# Shaping a minibinder for a Bacillus JAB domain-containing protein

The surface this binder covers, on a JAB domain-containing protein from Bacillus, runs along a helix bearing both charged and nonpolar side chains and spreads onto neighboring strands and loops. The 71-residue minibinder meets it with two helices. All structures and outcomes here are computed predictions, and none comes from an assay.

The target sequence: MNEMFLTMNLNVHTEMIQAGLRNLPNEICGFLSGRNNSITTWTEMKNISSNHNTFFIHKETVEEALISIEKMSEEVIALAHSHPKTNPRPSYLDLRNHPNPTVKMVIVSFKYKNPILKCYDINKLTYKEISIFVNK

The starting binder: MKKIDKKEYEELSEGFEDFRKKFFKVPLKKVGVENEDELTPNMLPKVIKMKKRFLKYIGLFIYFYLRQLLN

Backbone model:
Amino acid sequence: MNEMFLTMNLNVHTEMIQAGLRNLPNEICGFLSGRNNSITTWTEMKNISSNHNTFFIHKETVEEALISIEKMSEEVIALAHSHPKTNPRPSYLDLRNHPNPTVKMVIVSFKYKNPILKCYDINKLTYKEISIFVNK
Amino acid sequence: MKKIDKKEYEELSEGFEDFRKKFFKVPLKKVGVENEDELTPNMLPKVIKMKKRFLKYIGLFIYFYLRQLLN
Repeated sequence: MNEMFLTMNLNVHTEMIQAGLRNLPNEICGFLSGRNNSITTWTEMKNISSNHNTFFIHKETVEEALISIEKMSEEVIALAHSHPKTNPRPSYLDLRNHPNPTVKMVIVSFKYKNPILKCYDINKLTYKEISIFVNK
Repeated sequence: MKKIDKKEYEELSEGFEDFRKKFFKVPLKKVGVENEDELTPNMLPKVIKMKKRFLKYIGLFIYFYLRQLLN
């Protein structure tokens, strides 16, 4: 019983899926935060790029998200983004650019009729899937 | 990787310091002070945790900056 796992509130899962659907074919990005491996909040960071093949978030948007999470007495558990057309596996760029091993990566794929959400522990260019369970 | 010029670097550095001040106000207020000079020894454990979170969040800033450059 040494395997790490995360939990996610159902409303957080629903909010994130709805945000992803509303923004297709564009990616969404945001923070999943909470306490003690329990994800209780989705904080979306909207892409403001007018160029449809780029993903750009103002630094102020990131700052506001982190301050909001701190105000809720929560901590960032995962950085989440969507794959509108590909499977939920990390790309090479996802792995190369992942900020540090203390933040998990969550990917939600809209490739299939039913969205698929996966969570990964990232270390440099390697990854390992982590169980994530949605609580009602 | 695109290299940033001196003016861009200075603007980023000023923005980062501004964020640091805003971010630290949150946990300082929770322990009932306005600045680090007012901290007492019994407040240190919460301050240490806050500084660790901030170090994690520096990496998040760098990630978003690099992702914009590489995409």

Each round mutates the best design so far, called the parent sequence, and is judged against it. Mutations are always in the binder.

## Round 1: Position 64

With alanine in place of Phe64, what verdict describes predicted binding? Decline.

From the binder's second helix, Phe64 reaches the target's Cys29, Phe31, Met45, Ile57, Val62 and Leu79. Alanine keeps only Val62. Its methyl group probably leaves this nonpolar pocket underfilled, and Phe64 stays.

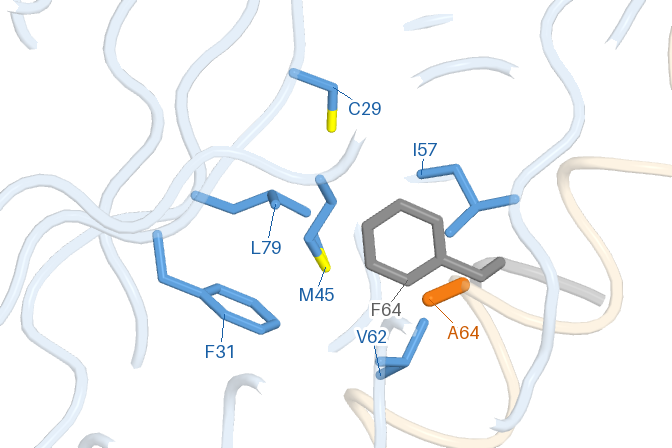
Alanine (orange) in place of Phe64 (gray), with the target's Cys29, Phe31, Met45, Ile57, Val62 and Leu79 (blue). Here and below, any dashes link polar atoms that lie close in one sampled model; the text follows the consensus of the predictions, so the two can differ.

## Round 2: Position 60

What happens to binding with isoleucine in place of Leu60? It likely goes up.

Leu60, in the second helix, rests against the target's Phe31, Val76, Pro99 and Val103. Isoleucine keeps all but Val76. The binder's Gln68 gains contact with target His58 and Lys59, while its Tyr63 and Phe64 lose some packing. Isoleucine is equally nonpolar but branches nearer the backbone and may fit better, though these mixed changes do not settle the reason. Ile60 joins the parent sequence.

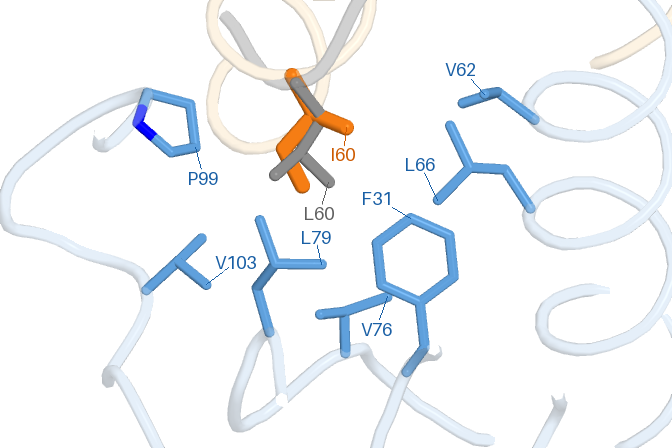
Isoleucine in place of Leu60, among the target's Phe31, Val62, Leu66, Val76, Leu79, Pro99 and Val103.

## Round 3: Positions 54 and 56

With tyrosine in place of Phe54 and phenylalanine in place of Lys56, does predicted binding go down? Yes, sharply, and the complex cannot be modelled reliably.

Both sit in the second helix. Phe54 has no lasting target contact, whereas Lys56 forms a salt bridge with the target's Glu75 and hydrogen bonds to its Val76 and Asn100. Losing that positive charge is a plausible cause, but this round cannot separate the mutations. Neither is kept.

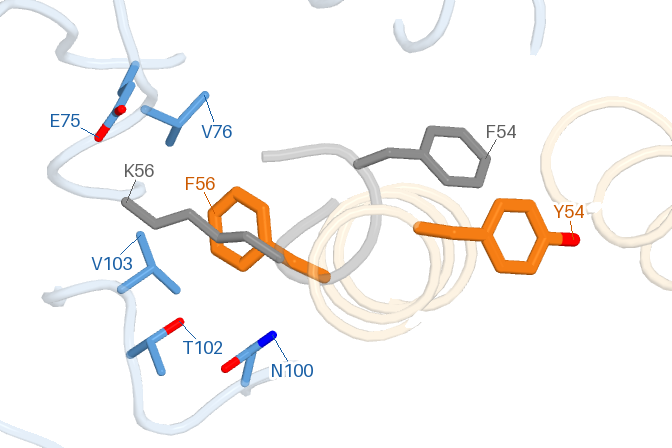
Tyrosine in place of Phe54 and phenylalanine in place of Lys56, with the target's Glu75, Val76, Asn100, Thr102 and Val103.

## Round 4: Position 60

With lysine in place of Ile60, how does the binder compare with the parent sequence? It is predicted to bind far worse, with no trustworthy placement on the target.

Ile60 lies against the target's Phe31, Pro99 and Val103. Burying a charge among these nonpolar side chains would strip away its water without offering a partner, which probably explains the result. Isoleucine remains.

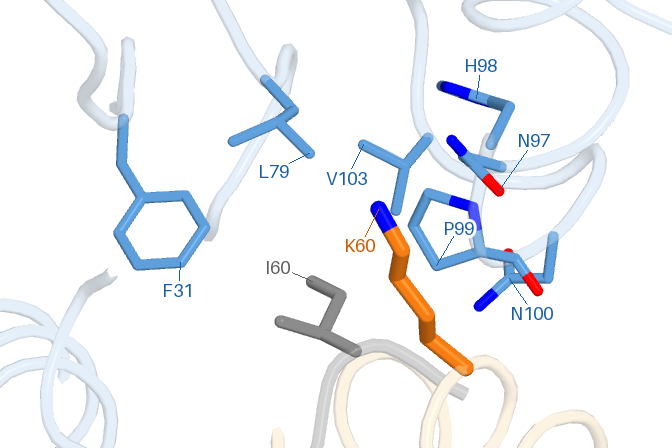
Lysine in place of Ile60, laid onto the earlier design's pose, near the target's Phe31, Leu79, Pro99 and Val103.

## Round 5: Position 23

With tyrosine in place of Phe23, what is the expected effect on binding? Collapse.

Phe23, in the first helix, leans on the target's Glu70. Tyrosine adds only a hydroxyl, yet the variant finds no convincing binding position, so there are no new contacts to interpret. The site may demand phenylalanine's particular shape and nonpolar character. Phe23 stays.

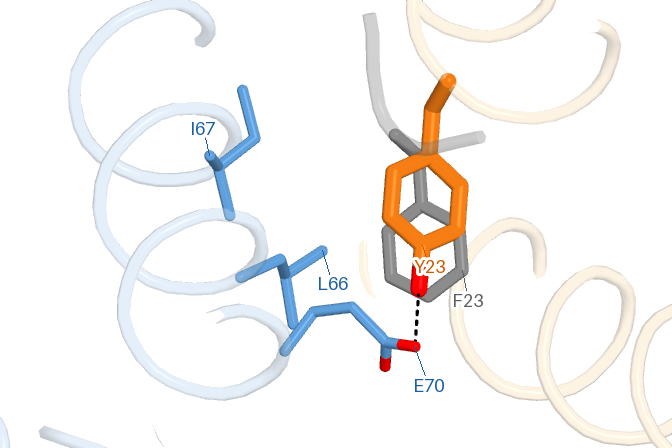
Tyrosine in place of Phe23, beside the target's Leu66, Ile67 and Glu70.

## Round 6: Position 65

What happens to binding with phenylalanine in place of Tyr65? It likely stays put.

Either ring lies against the target's Lys59 from the second helix, although the binder's Gln68 loses a hydrogen bond to the backbone of target Ile57. The hydroxyl seems to contribute little here. The parent sequence keeps Tyr65.

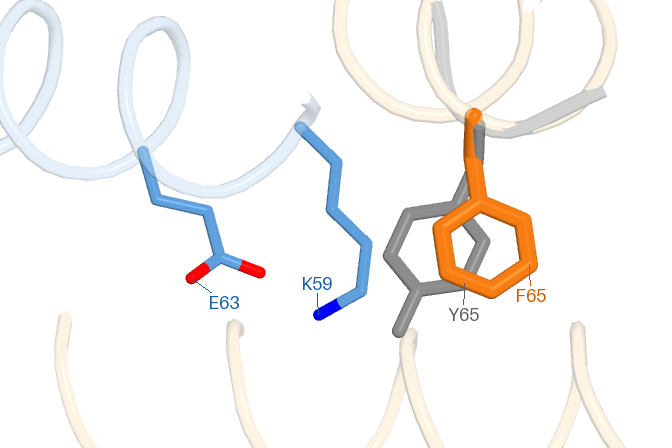
Phenylalanine in place of Tyr65, with the target's Lys59 and Glu63.

## Round 7: Position 17

With lysine in place of Glu17, does predicted binding go down? No, it goes up instead.

Neither side chain at this first-helix position touches the target consistently. Elsewhere, the binder's Ile60 gains target Val76 and its Tyr63 regains Leu79 and Pro99, while its Tyr65 and Gln68 lose contact with target Lys59. Reversing the charge may suit the glutamate-rich target surface at a distance, but no direct contact explains the gain. Lys17 is carried forward.

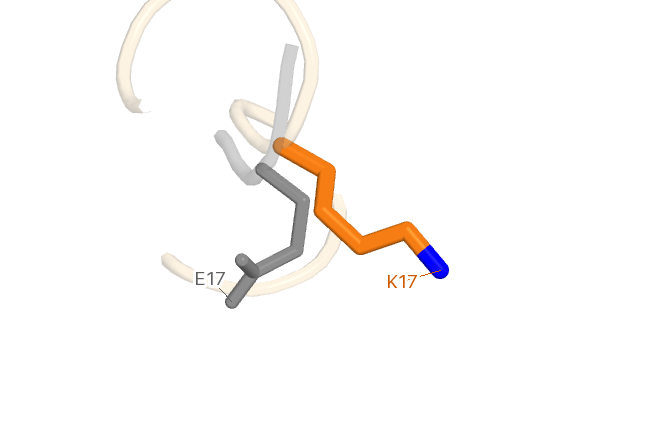
Lysine in place of Glu17, with no target residue close enough to be drawn.

## Round 8: Position 53

With lysine in place of Arg53, how does the binder compare with the parent sequence? It is expected to bind worse.

Arg53, in the second helix, forms a salt bridge with the target's Glu70 and lies against both Glu70 and Glu75. Lysine keeps the bridge and the Glu75 contact but loses the packing on Glu70. Arginine's broad, flat tip probably supplies surface that charge alone cannot replace, and it is retained.

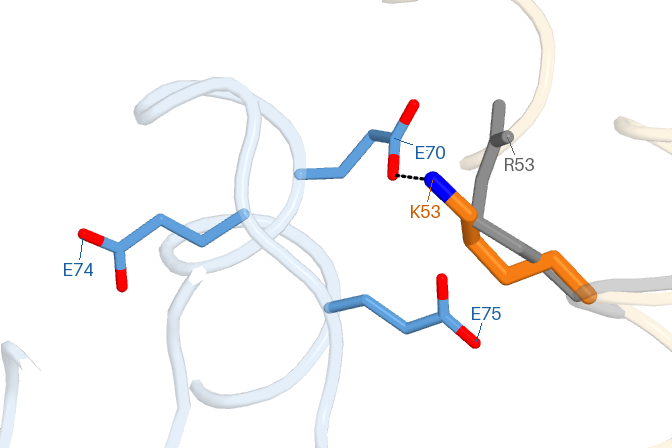
Lysine in place of Arg53, near the target's Glu70, Glu74 and Glu75.

## Round 9: Position 71

With glutamine in place of Asn71, what verdict describes the change in predicted binding? Negligible.

Asn71, in the loop ending the binder, only grazes the target's Phe56. The longer glutamine settles against that ring, but contact at a chain end, which is often mobile, seems to be worth little. Asn71 stays.

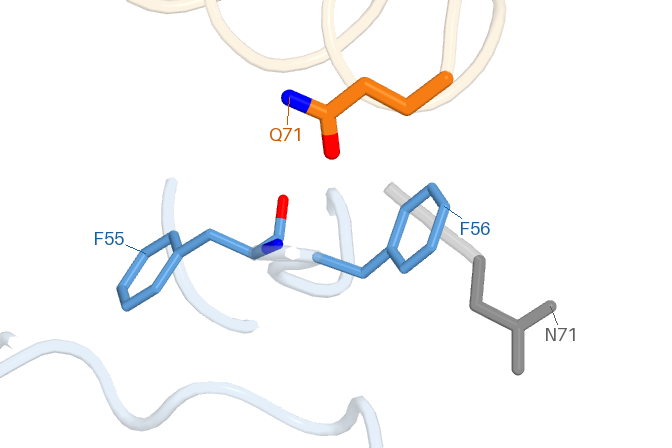
Glutamine in place of Asn71, with the old binder laid onto the new pose, near the target's Phe55 and Phe56.

## Round 10: Position 61

What happens to binding with tryptophan in place of Phe61? It likely holds about level.

Phe61, in the second helix, lies against the target's Lys59 and Glu63. Tryptophan gives up Lys59 but adds a hydrogen bond to Glu63. The binder's Lys56 and Tyr65 gain contacts, while its Ile60, Tyr63 and Phe64 lose some nonpolar packing. These changes may cancel, and Phe61 remains.

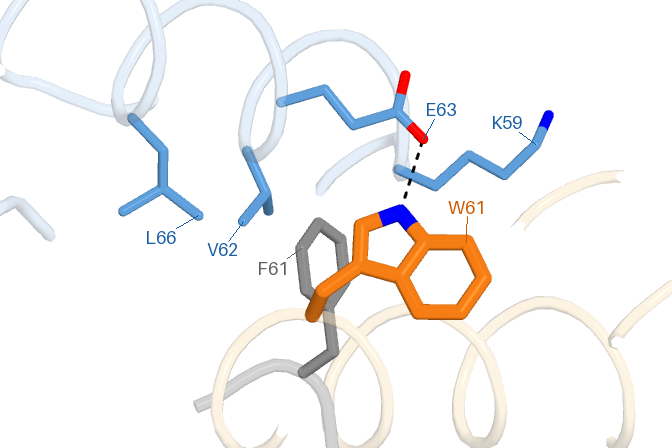
Tryptophan in place of Phe61, with the target's Lys59, Val62, Glu63 and Leu66.

## Round 11: Positions 27 and 68

With alanine in place of Pro27 and glutamate in place of Gln68, does predicted binding go down? No, it rises substantially.

Gln68, late in the second helix, only brushes the target's Phe56. Glutamate instead lies along target Lys59, forming a salt bridge with it and a hydrogen bond to its backbone, despite the like charge of target Glu60 nearby.

In the first helix, alanine has less contact with target Glu70 than proline did, but it generally suits a helix better. The binder's Lys30 gains a salt bridge to that glutamate, its Lys22 reaches target Glu63, and the nonpolar packing shifts. The new charge pairs could explain the gain, but neither mutation can be credited alone. Both enter the parent sequence.

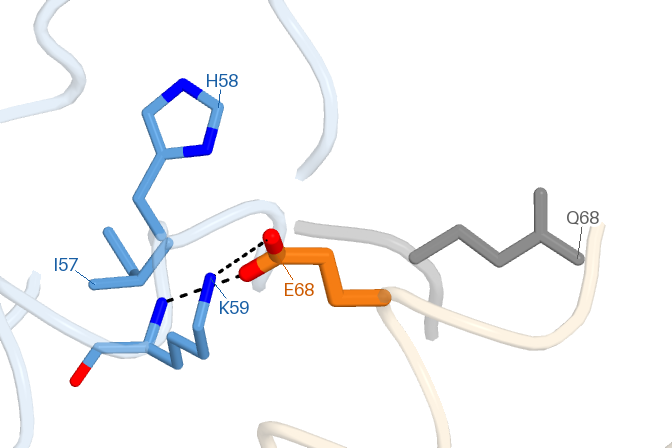
Glutamate in place of Gln68, with the old binder laid onto the new pose, near the target's Ile57, His58 and Lys59.

## Round 12: Position 61

With tyrosine in place of Phe61, how does the binder compare with the parent sequence? It is predicted to bind comparably.

Tyrosine keeps the ring's contacts with the target's Lys59 and Glu63, with small gains and losses elsewhere. Together with the tryptophan result, this suggests that the site accepts various aromatic side chains. Phe61 is kept.

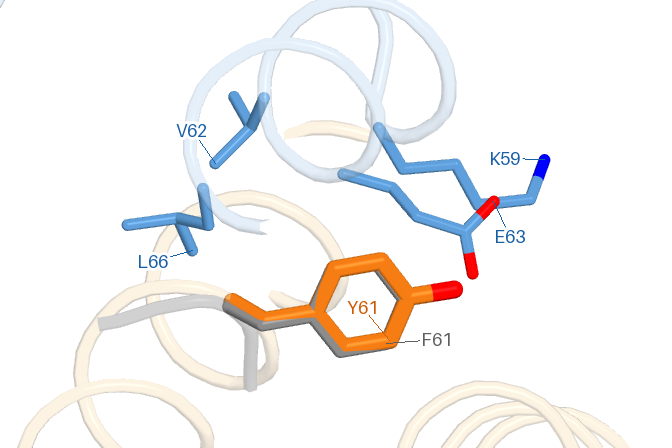
Tyrosine in place of Phe61, with the target's Lys59, Val62, Glu63 and Leu66.

## Round 13: Position 68

With lysine in place of Glu68, what word sums up the effect on predicted binding? Plunge.

The salt bridge and hydrogen bond to the target's Lys59 disappear, and the new lysine rests on target Phe56 instead. The binder's Phe64 gains packing, but its Phe61 and Tyr63 lose contacts. Replacing attraction to Lys59 with repulsion is the likely cost. Glu68 stays.

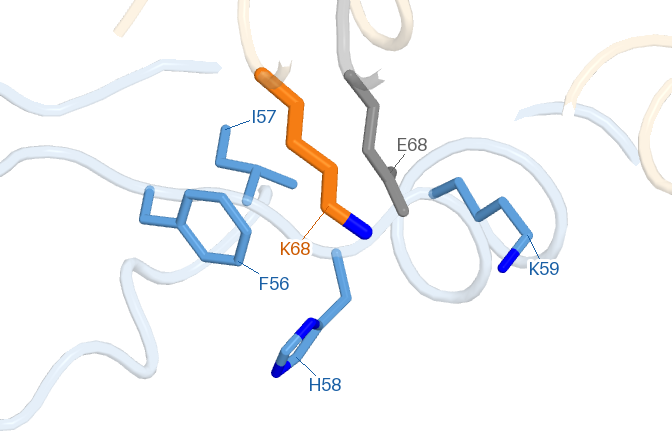
Lysine in place of Glu68, with the target's Phe56, Ile57, His58 and Lys59.

## Round 14: Position 68

What happens to binding with arginine in place of Glu68? It likely goes down.

Arginine also trades the target's Lys59 for Phe56, reinforcing the inference that a positive charge is unwelcome here. The drop is smaller than with lysine, perhaps because the binder's Phe61 and Tyr63 keep their contacts. The parent sequence retains Glu68.

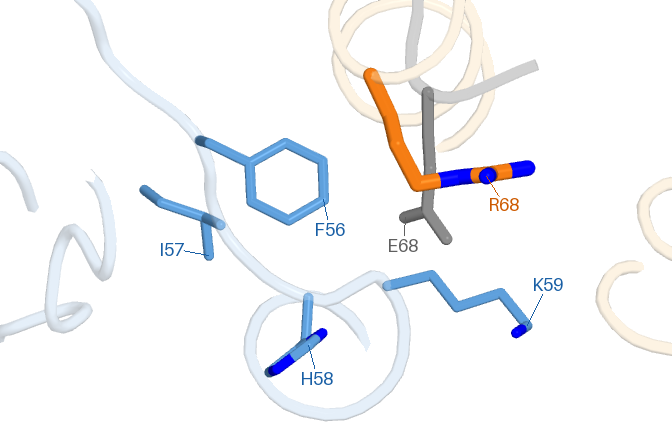
Arginine in place of Glu68, with the target's Phe56, Ile57, His58 and Lys59.

## Round 15: Position 56

With phenylalanine in place of Lys56, does predicted binding go down? Yes, steeply.

Lys56 pairs with the target's Glu75, hydrogen bonds to the backbone of Val76 and touches Thr102. Phenylalanine can form neither polar link and only rests against target Asn100. The neighboring binder residue Tyr57 also loses its hold on target Val76. Lysine appears to anchor this edge of the interface, and its loss could alone account for round 3. It stays.

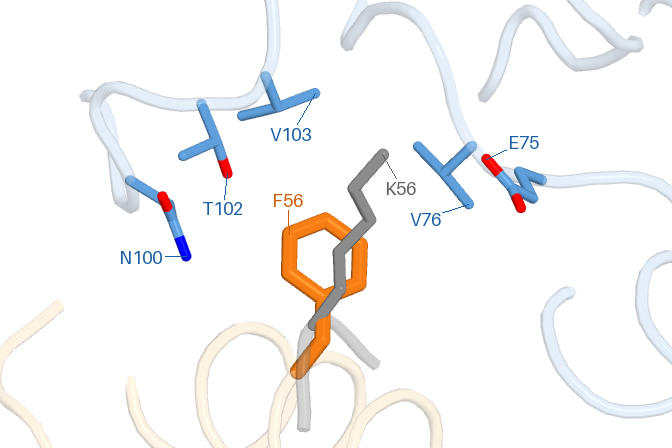
Phenylalanine in place of Lys56, with the target's Glu75, Val76, Asn100, Thr102 and Val103.

## Round 16: Position 67

With glutamate in place of Arg67, how does the binder compare with the parent sequence? It is expected to bind about as well.

Arg67, late in the second helix, forms a salt bridge with the target's Glu27 in the starting design, but in the parent sequence it simply rests on target Asn97. Glutamate has no persistent contact. That a charge reversal matters so little suggests a peripheral role. Arg67 remains.

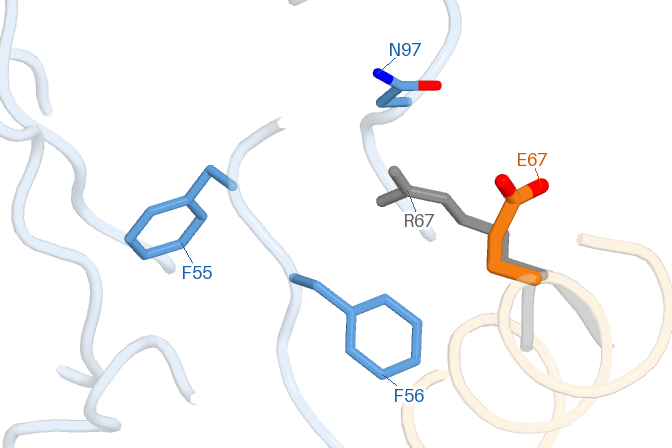
Glutamate in place of Arg67, near the target's Phe55, Phe56 and Asn97.

## Round 17: Position 23

With methionine in place of Phe23, what verdict captures the effect on predicted binding? Plunge.

Methionine keeps contact with the target's Glu70 and adds Ile67, which the binder's Phe19 loses. The binder's Phe54 now reaches target Glu70 as well. These contacts do not explain so large a loss. Given the tyrosine result, phenylalanine's rigid, unsubstituted ring may help set the binder's own shape. Phe23 stays.

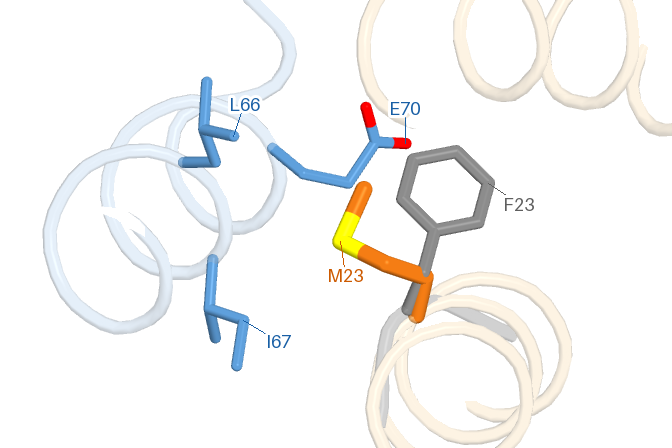
Methionine in place of Phe23, beside the target's Leu66, Ile67 and Glu70.

## The resulting design

The best design comes from round 11 and carries lysine in place of Glu17, alanine in place of Pro27, isoleucine in place of Leu60 and glutamate in place of Gln68. It is predicted to bind far better than the starting binder, with a confidently modelled interface.

Its sequence: MKKIDKKEYEELSEGFKDFRKKFFKVALKKVGVENEDELTPNMLPKVIKMKKRFLKYIGIFIYFYLRELLN

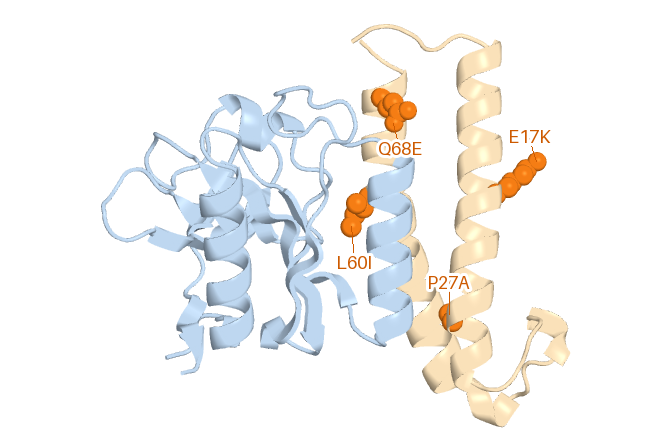
The whole final complex, with the target pale blue, the binder pale orange and the side chains that differ from the start as orange spheres.

## What this target wants from a binder

The predictions favor a well-filled nonpolar center. That means isoleucine at binder position 60, against the target's Phe31, Leu66 and Val103, and a large side chain such as phenylalanine at 64, against its Val62 and Leu79. Position 23 specifically prefers phenylalanine. The binder's Phe19, Val26, Tyr57 and Tyr63 also line the modelled interface, though none is varied here.

Around that center, the predictions favor matched charges: arginine at binder position 53 for target Glu70, lysine at 56 for target Glu75, and glutamate at 68 for target Lys59. The binder's Lys22 and Lys30 add salt bridges to target Glu63 and Glu70. Lysine at 17 is favored without direct contact, while alanine at 27 is supported only together with Glu68. Positions 61 and 65 accept the other aromatic rings tried, and 67 and 71 appear tolerant.

The predictions argue against burying a charge at 60, shrinking 64, replacing Phe23 even with a similar side chain, exchanging Arg53 for lysine or Lys56 for a nonpolar ring, and putting a positive charge at 68.